# Substitutions in a minibinder for a MarR-type protein

An arginine projected from a helix of the target, a MarR-type helix-turn-helix domain-containing protein. The site it belonged to also included a glycine-rich loop, a hydrophobic patch and an acidic stretch of helix. Every structure and outcome described here was computed, and none came from a binding experiment.

Target sequence: MHNAVMHKRVMEPADAQAPPDAGTQASPEALMIAVEQLVLYVRRSATTGGLSTAASSVLGFLGREGAYRLTDLARTQRVSQPNMTQLVTRLERAGLVRRTADSRDGRGVLVEATDAGMEVFRQRRTERTQALQQVVDRLTGPEQEAVRTALPALARAIHDLD

Starting minibinder, 86 residues: SREEELKKAFDEAFKNFFEENKELSEKAIKEFFRELIKILKKFGYDGVTAEELAKILSKVGEGEEFAGAIGIVRLNPKLFEEVLKE

Predicted complex (target, then binder):
């Protein structure tokens, strides 16, 4: 482990600005709180249909990934199979998803978004994007540039951890 | 409240529509739009576009059936307009 070494003051009159790097030294806990606040804000800002978190997550996943087996969908969403079956049934009754036979597997059942489901997914994605942009617009120019650089890098790092 | 009564009217219409229609024919969607327009008129909305209706639905209620209704309305703006002219 390496301790940071503070530079001693060597020049008195011009030494006005060696400020601490407080913004980049935010604690891991403070960073996690900021991430939680951002995610919560963006999720709440997607209001088309007033979908539960679980319903929105499933519809979003199907909108991005296409058709998926119900059992695999439960696994990826970290939801029990009975709960996923219940949710899919509600989404199907509302015309947002459909069940189809998996022609490659004879016994498999696929779940996919309908055209109406895709429309709701796209509208909610637009709402989330606009919400994020509104937050970014309140930042300073340098902070906006930092966000544009850092967020994609974080997404790549998360992907690499898989 | 008036907003709660509007939500309840939509809830009833959605329940009936989605329970009765497993496949969304043009005929079924037109009947649905006629019912939605009837509700809108009862609550003082006239001449509402499909986009305005979608916004009303988003503001007034929530859940899978509200989302489904919004999706149908947004996919079929010309059909909604056609029914308005009846």
């Amino acid at each position: 482990m390496h301790n940071a070494v503070m530079h001693k003051r060597v020049m008195e009159p011009a030494d006005a600005q060696a400020p601490p790097d407080a913004g980049t030294q935010a604690s891991p806990e403070a960073l996690m709180i900021a991430v939680e606040q951002l995610v919560l804000y963006v999720r709440r800002s997607a209001t088309t249909g007033g979908l539960s978190t679980a319903a929105s997550s499933v519809l979003g996943f199907l909108g991005r990934e296409g058709a998926y087996r119900l059992t695999d969908l439960a696994r990826t969403q970290r939801v029990s199979q009975p709960n996923m079956t219940q949710l899919v049934t509600r989404l199907e009754r509302a015309g947002l998803v459909r069940r189809t036979a998996d022609s490659r597997d004879g016994r498999g059942v696929l779940v996919e978004a309908t055209d109406a489901g895709m429309e709701v997914f796209r509208q909610r994605r637009t709402e989330r994007t606009q919400a994020l942009q509104q937050v970014v617009d309140r930042l300073t120019g340098p902070e906006q540039e930092a966000v544009r650089t850092a967020l994609p890098a974080l997404a790549r790092a998360i992907h690499d951890l898989d | 409240s008036r907003e709660e009564e509007l939500k309840k009217a939509f809830d009833e219409a959605f329940k009936n529509f989605f329970e009765e229609n497993k496949e969304l024919s043009e005929k079924a969607i037109k009947e649905f739009f006629r019912e939605l327009i009837k509700i809108l008129k009862k609550f003082g909305y006239d001449g509402v576009t499909a986009e305005e209706l979608a916004k009303i639905l988003s503001k007034v209620g929530e859940g899978e059936e509200f989302a489904g209704a919004i999706g149908i309305v947004r996919l079929n703006p010309k059909l909604f307009e056609e029914v308005l002219k009846e």

The binder engaged mainly through its fourth helix, where Glu64 formed a salt bridge with that arginine, target Arg90. Further along, binder Ala67 met target Gly49, Leu51 and Leu96. The preceding binder loop ran beside target Gly49 and Gly50, while Phe18, on the binder's first helix, rested against target Arg93 and Ala94. Each mutant was compared with the baseline, meaning the best design up to that point.

## Ile70→Phe/Arg74→Lys/Leu75→Tyr

Ile70→Phe/Arg74→Lys/Leu75→Tyr, all on the binder's fourth helix, was predicted to boost binding and became the baseline. Phe70 kept isoleucine's contact with target Thr48 and also reached Val120 and Gln123. Lys74 stayed against target Glu119 but gave up Gln123, while Tyr75 gained a hydrogen bond to target Asp115 and lost Ala116. The phenyl ring may have covered the surface more fully, although no single substitution could be credited.

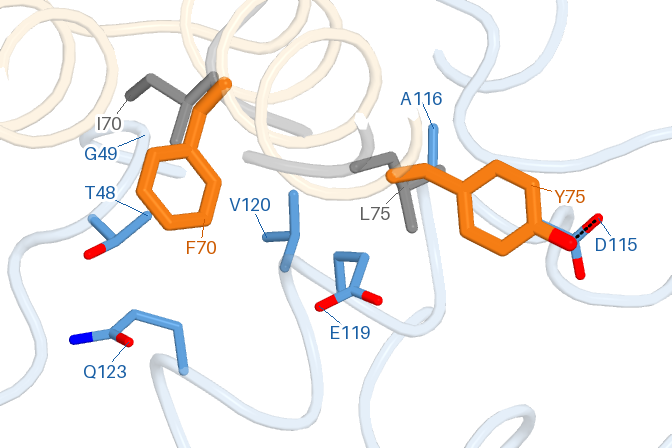
Leu75→Tyr and Ile70→Phe, old side chains gray and new ones orange, with target residues including Thr48, Asp115, Val120 and Gln123 in blue. Dashes in these pictures mark polar contacts in a single prediction; the discussion ignores those that don't recur across predictions.

## Ser58→Thr/Glu62→Val/Ile72→Met

With Ser58→Thr/Glu62→Val/Ile72→Met, predicted affinity fell, and the baseline stood. On the binder's third helix, Ser58 had rested against target Thr48, which threonine only grazed. Binder loop position 62 still met target Gly50, and position 72 remained marginal to target Ala116. The loosened Thr48 contact was one possible cause.

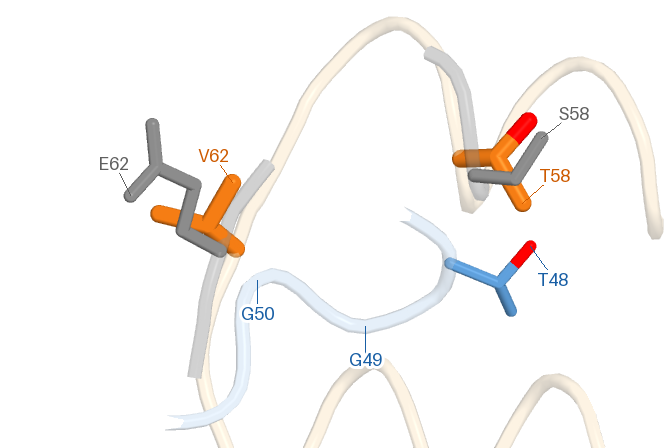
Glu62→Val and Ser58→Thr beside target Thr48, Gly49 and Gly50.

## Phe18→Met

The Phe18→Met mutant was expected to be a much weaker binder and was dropped. Where the ring had lain against target Arg93 and Ala94, methionine merely brushed Glu92, Arg93 and Gly95. Elsewhere, binder Phe14 picked up target Ala94, binder Glu64 picked up target Leu96, and binder Glu62 left target Gly50. These shifts suggested that the flat, rigid ring helped seat the binder in a way a flexible chain could not.

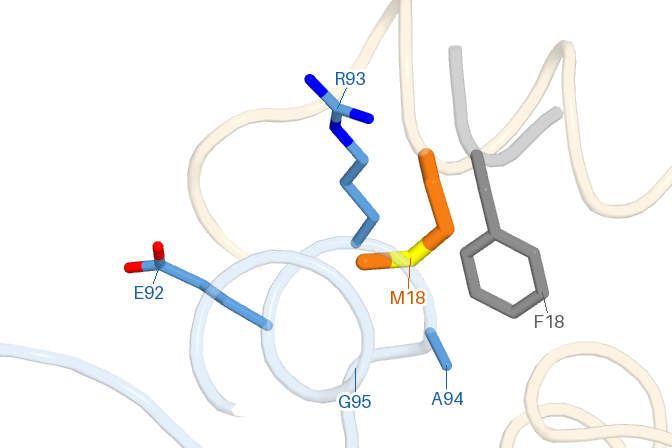
Phe18→Met with target Glu92, Arg93, Ala94 and Gly95.

## Lys74→Leu

Lys74→Leu was computed to be unfavorable, so lysine stayed. Leucine hardly reached target Glu119, and binder Phe70 lost its contact with target Val120. A branched, nonpolar side chain was probably a poor partner for glutamate compared with a long one ending in a polar group.

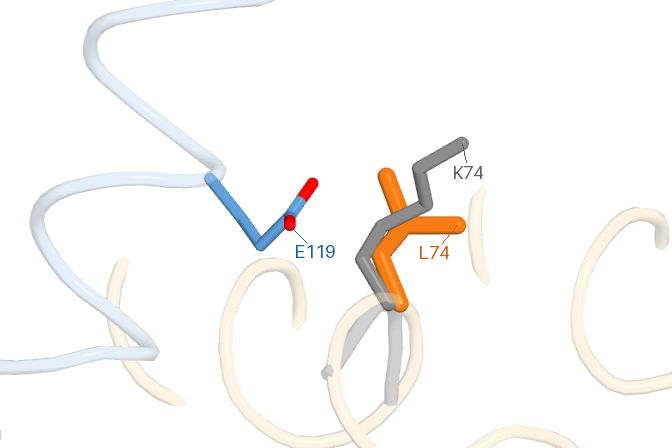
Lys74→Leu next to target Glu119.

## Ala67→Trp/Lys74→His

The modelled interaction got far weaker with Ala67→Trp/Lys74→His, which was discarded. Binder Ala67 had nestled among target Gly49, Leu51, Leu96 and Val120, with Lys74 against target Glu119. The mutant could not be placed reliably, leaving its contacts unknown. Tryptophan plausibly overfilled a space suited to a methyl group, though histidine may have contributed.

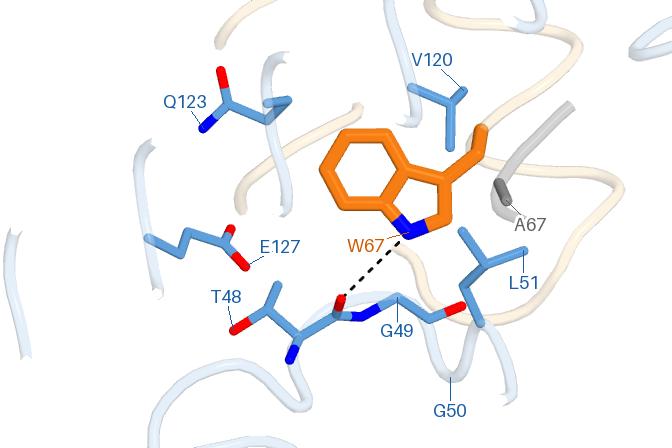
Ala67→Trp with target residues including Gly49, Leu51, Val120 and Gln123.

## Lys22→Glu/Gly71→Ala/Tyr75→Ala

Lys22→Glu/Gly71→Ala/Tyr75→Ala was predicted to diminish binding greatly and was not kept. In the baseline, binder Lys22 lay in a loop without a lasting target contact, Gly71 skimmed target Ala116, Glu119 and Val120, and Tyr75 hydrogen-bonded to target Asp115. No dependable arrangement emerged for the mutant. Even a methyl group at position 71 might have crowded the target helix, but this could not be separated from the charge reversal or the lost tyrosine.

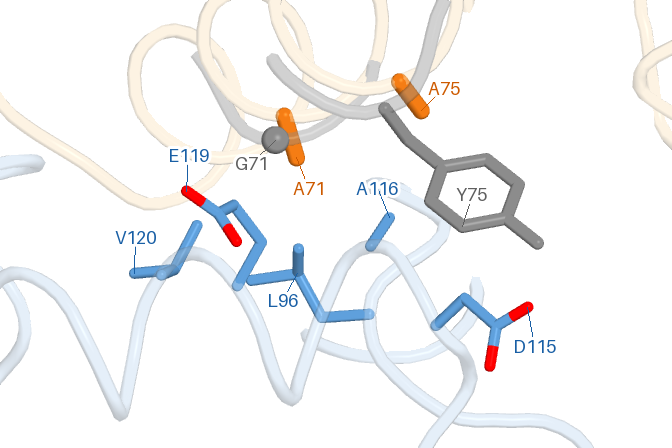
Gly71→Ala and Tyr75→Ala with target Leu96, Asp115, Ala116, Glu119 and Val120.

## Phe14→Leu/Glu65→Leu

Predicted affinity rose with Phe14→Leu/Glu65→Leu, and both substitutions entered the baseline. On the binder's fourth helix, Glu65 had only grazed target Ala94, whereas leucine settled against it. Position 14, on the first helix, had no consistent target contact before or after. Giving alanine's methyl group a hydrophobic neighbor was the likelier explanation, though neither substitution was tested alone.

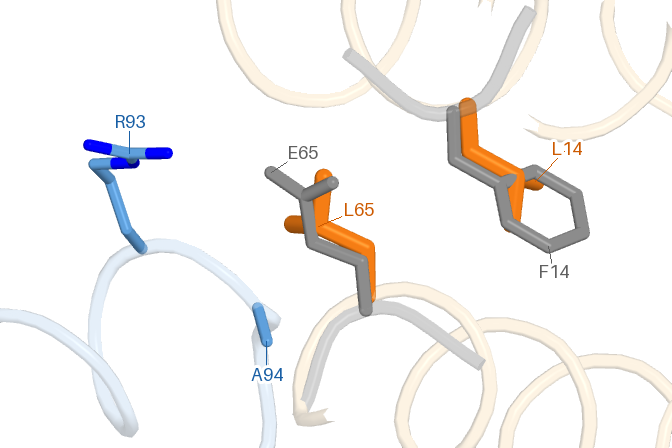
Glu65→Leu and Phe14→Leu with target Arg93 and Ala94.

## Tyr75→Ala

On its own, Tyr75→Ala was computed to be favorable and was carried forward. Alanine still touched target Asp115 but gave up tyrosine's hydrogen bond to it, along with the contact to target Glu119. Those losses did not explain the gain. The hydrogen bond appeared dispensable, which shifted suspicion for the earlier result toward Gly71→Ala or Lys22→Glu, although the baseline had since changed.

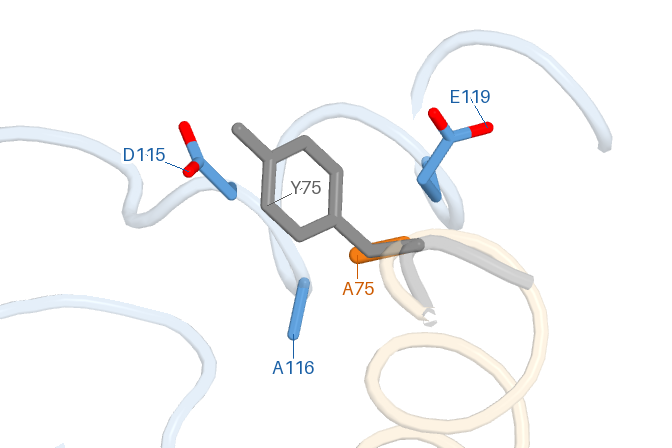
Tyr75→Ala beside target Asp115, Ala116 and Glu119.

## Lys74→Arg

Lys74→Arg left predicted affinity about the same, and the baseline kept lysine. Arginine, the binder's original residue here, maintained the contact with target Glu119 and added a hydrogen bond to target Gln123. Polar groups must shed water to pair up, which may be why the extra bond brought no clear benefit.

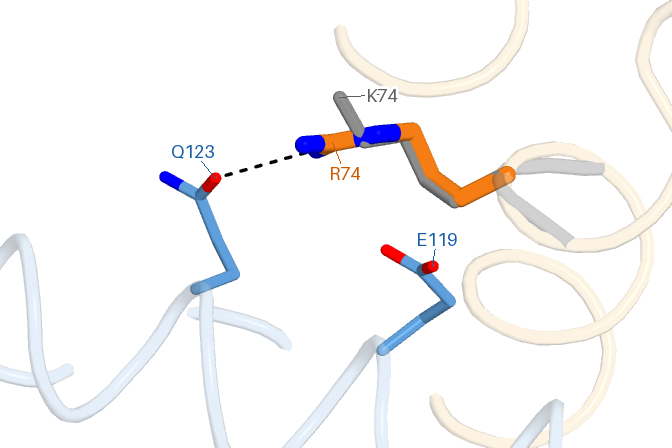
Lys74→Arg with target Glu119 and Gln123.

## Phe18→Asn/Glu64→Trp/Ile72→Glu

The mutant carrying Phe18→Asn/Glu64→Trp/Ile72→Glu was expected to be a far weaker binder and was set aside. It lacked both the ring that had met target Arg93 and Ala94 and the carboxylate that had paired with target Arg90. It also put a charge where binder Ile72 had brushed target Ala116. Its position on the target was uncertain, and any of these changes could have been responsible.

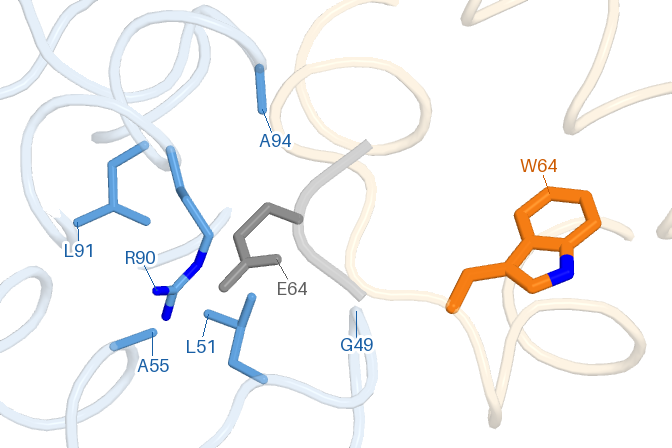
Glu64→Trp, laid onto the baseline's pose, with target residues including Leu51, Arg90 and Leu91.

## Phe18→Lys

With Phe18→Lys, the modelled interaction got weaker, so phenylalanine remained. Lysine still lay against target Arg93, but it lost Ala94 and brought its positive charge close to the arginine's. Repulsion and reduced packing probably both mattered. Charge could not be the whole story at this position, since neutral methionine had also fared poorly.

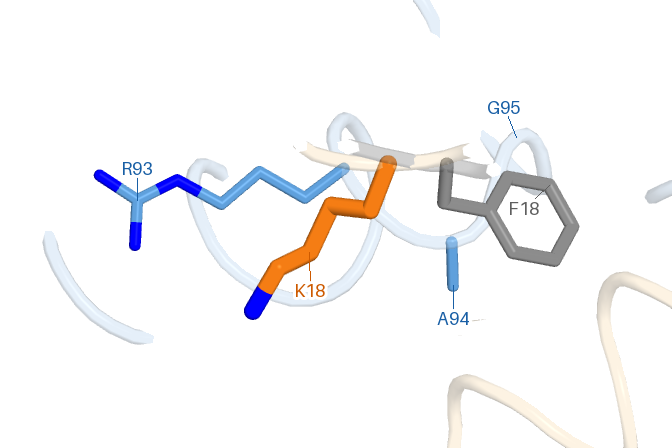
Phe18→Lys near target Arg93, Ala94 and Gly95.

## Ala67→Asn/Gly71→Asn

Ala67→Asn/Gly71→Asn was computed to be strongly unfavorable, leaving the baseline intact. These binder positions lay a helical turn apart, Ala67 against target Leu51, Leu96 and Val120, and Gly71 just within reach of target Ala116, Glu119 and Val120. The mutant had no trustworthy bound structure. Larger, polar amides presumably fitted badly against this close, mostly hydrophobic surface.

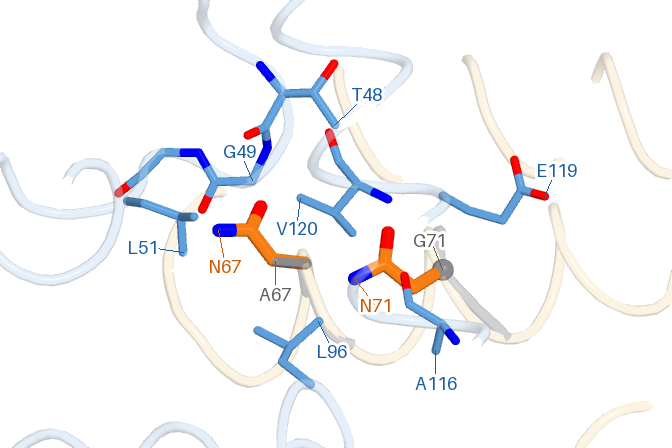
Ala67→Asn and Gly71→Asn, superimposed on the baseline's pose, with target residues including Leu51, Leu96, Ala116 and Val120.

## Lys74→Gln

Lys74→Gln was predicted to leave binding essentially unchanged and was not adopted. Glutamine lay against target Glu119, as lysine had. Taken with arginine and leucine, this suggested that reach and polarity counted for more at binder position 74 than a positive charge.

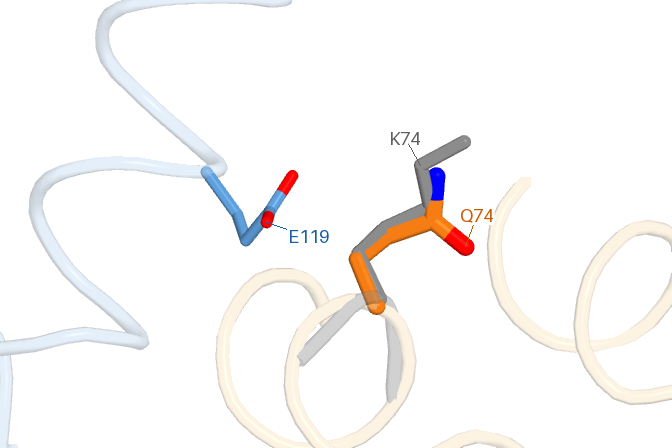
Lys74→Gln alongside target Glu119.

## Phe18→Met/Ala67→Val/Gly68→Met

Predicted affinity fell steeply for Phe18→Met/Ala67→Val/Gly68→Met, and the baseline held. Binder Ala67 had contacted target Leu51, Leu96 and Val120, while Gly68 had lightly touched target Ala94, Leu96 and Ala116. How the mutant sat was unresolved. Added bulk may have pushed the helix away, but Phe18→Met had been very costly alone, so the other substitutions could not be judged.

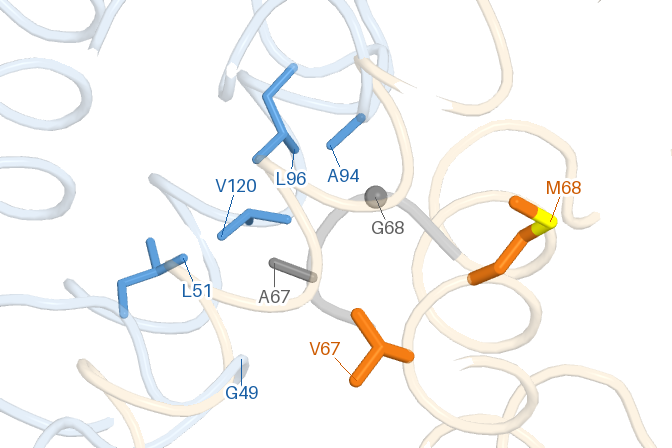
Ala67→Val and Gly68→Met, overlaid on the baseline's pose, with target Gly49, Leu51, Ala94, Leu96 and Val120.

## Gly63→Leu/Phe70→Ile/Ala75→Ile

Gly63→Leu/Phe70→Ile/Ala75→Ile made the modelled interaction much weaker and was not retained. In the binder's loop, Gly63 had formed a backbone-to-backbone hydrogen bond with target Gly49. Binder Phe70 had spanned target Thr48, Val120 and Gln123, and Ala75 had touched target Asp115. The new contacts could not be established. Leucine may have disfavored a backbone shape open to glycine, and isoleucine at 70 had reached less of the target in the starting design, but neither effect was isolated.

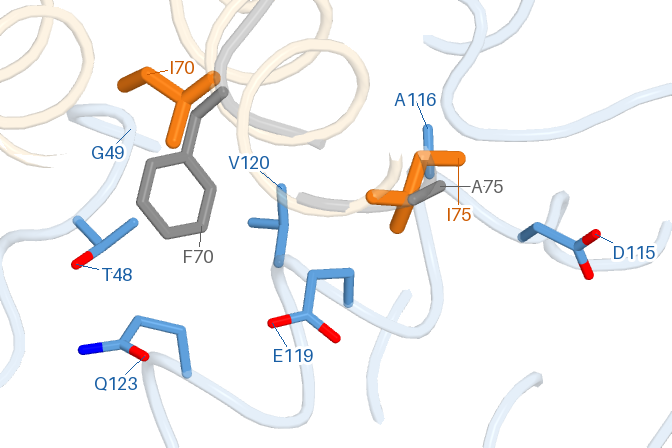
Ala75→Ile and Phe70→Ile with target residues including Thr48, Asp115, Val120 and Gln123.

## Phe14→Leu/Glu65→Leu/Ile70→Phe/Arg74→Lys/Leu75→Ala

The best design overall was the baseline established by Tyr75→Ala, differing from the start by Phe14→Leu/Glu65→Leu/Ile70→Phe/Arg74→Lys/Leu75→Ala. It was expected to be a far stronger binder than the starting design, and its interface was modelled with confidence.

Final sequence: SREEELKKAFDEALKNFFEENKELSEKAIKEFFRELIKILKKFGYDGVTAEELAKILSKVGEGELFAGAFGIVKANPKLFEEVLKE

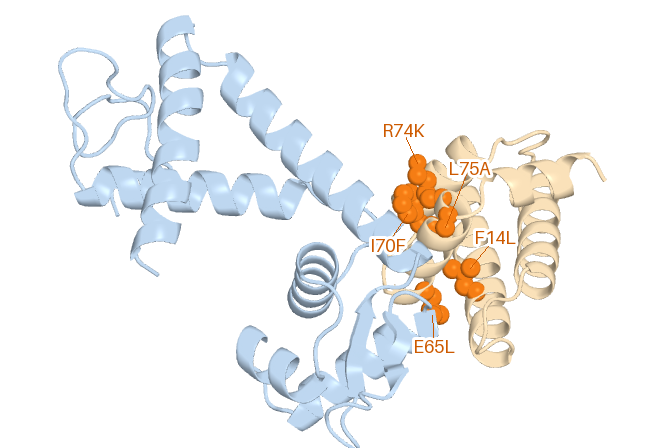
The whole final complex, target pale blue and binder pale orange, with side chains that differ from the start as orange spheres.

## What the predictions favored

The predictions favored a closely seated binder helix with small residues at its center: alanine at 67, facing target Leu51, Leu96 and Val120, and glycines at 68 and 71. Larger hydrophobic residues flanked them, with Phe18 against target Arg93 and Ala94, Leu65 against target Ala94, and Phe70 across target Thr48, Val120 and Gln123. Of these, only Phe18 was supported by single substitutions.

At the acidic end of the site, binder position 74 suited a long polar side chain beside target Glu119, whether lysine, arginine or glutamine, and position 75 did better with alanine than tyrosine. At the other end, the best design retained the backbone hydrogen bond from Gly63 to target Gly49 and the salt bridge from Glu64 to target Arg90, though neither was probed alone.

The predictions argued against replacing the binder's ring at 18, whether with a flexible neutral chain or a positive one, and against leucine at 74. More tentatively, since those substitutions always came in groups, they argued against adding bulk at 63, 67, 68 or 71, where the binder's backbone appeared to need a close approach to the target.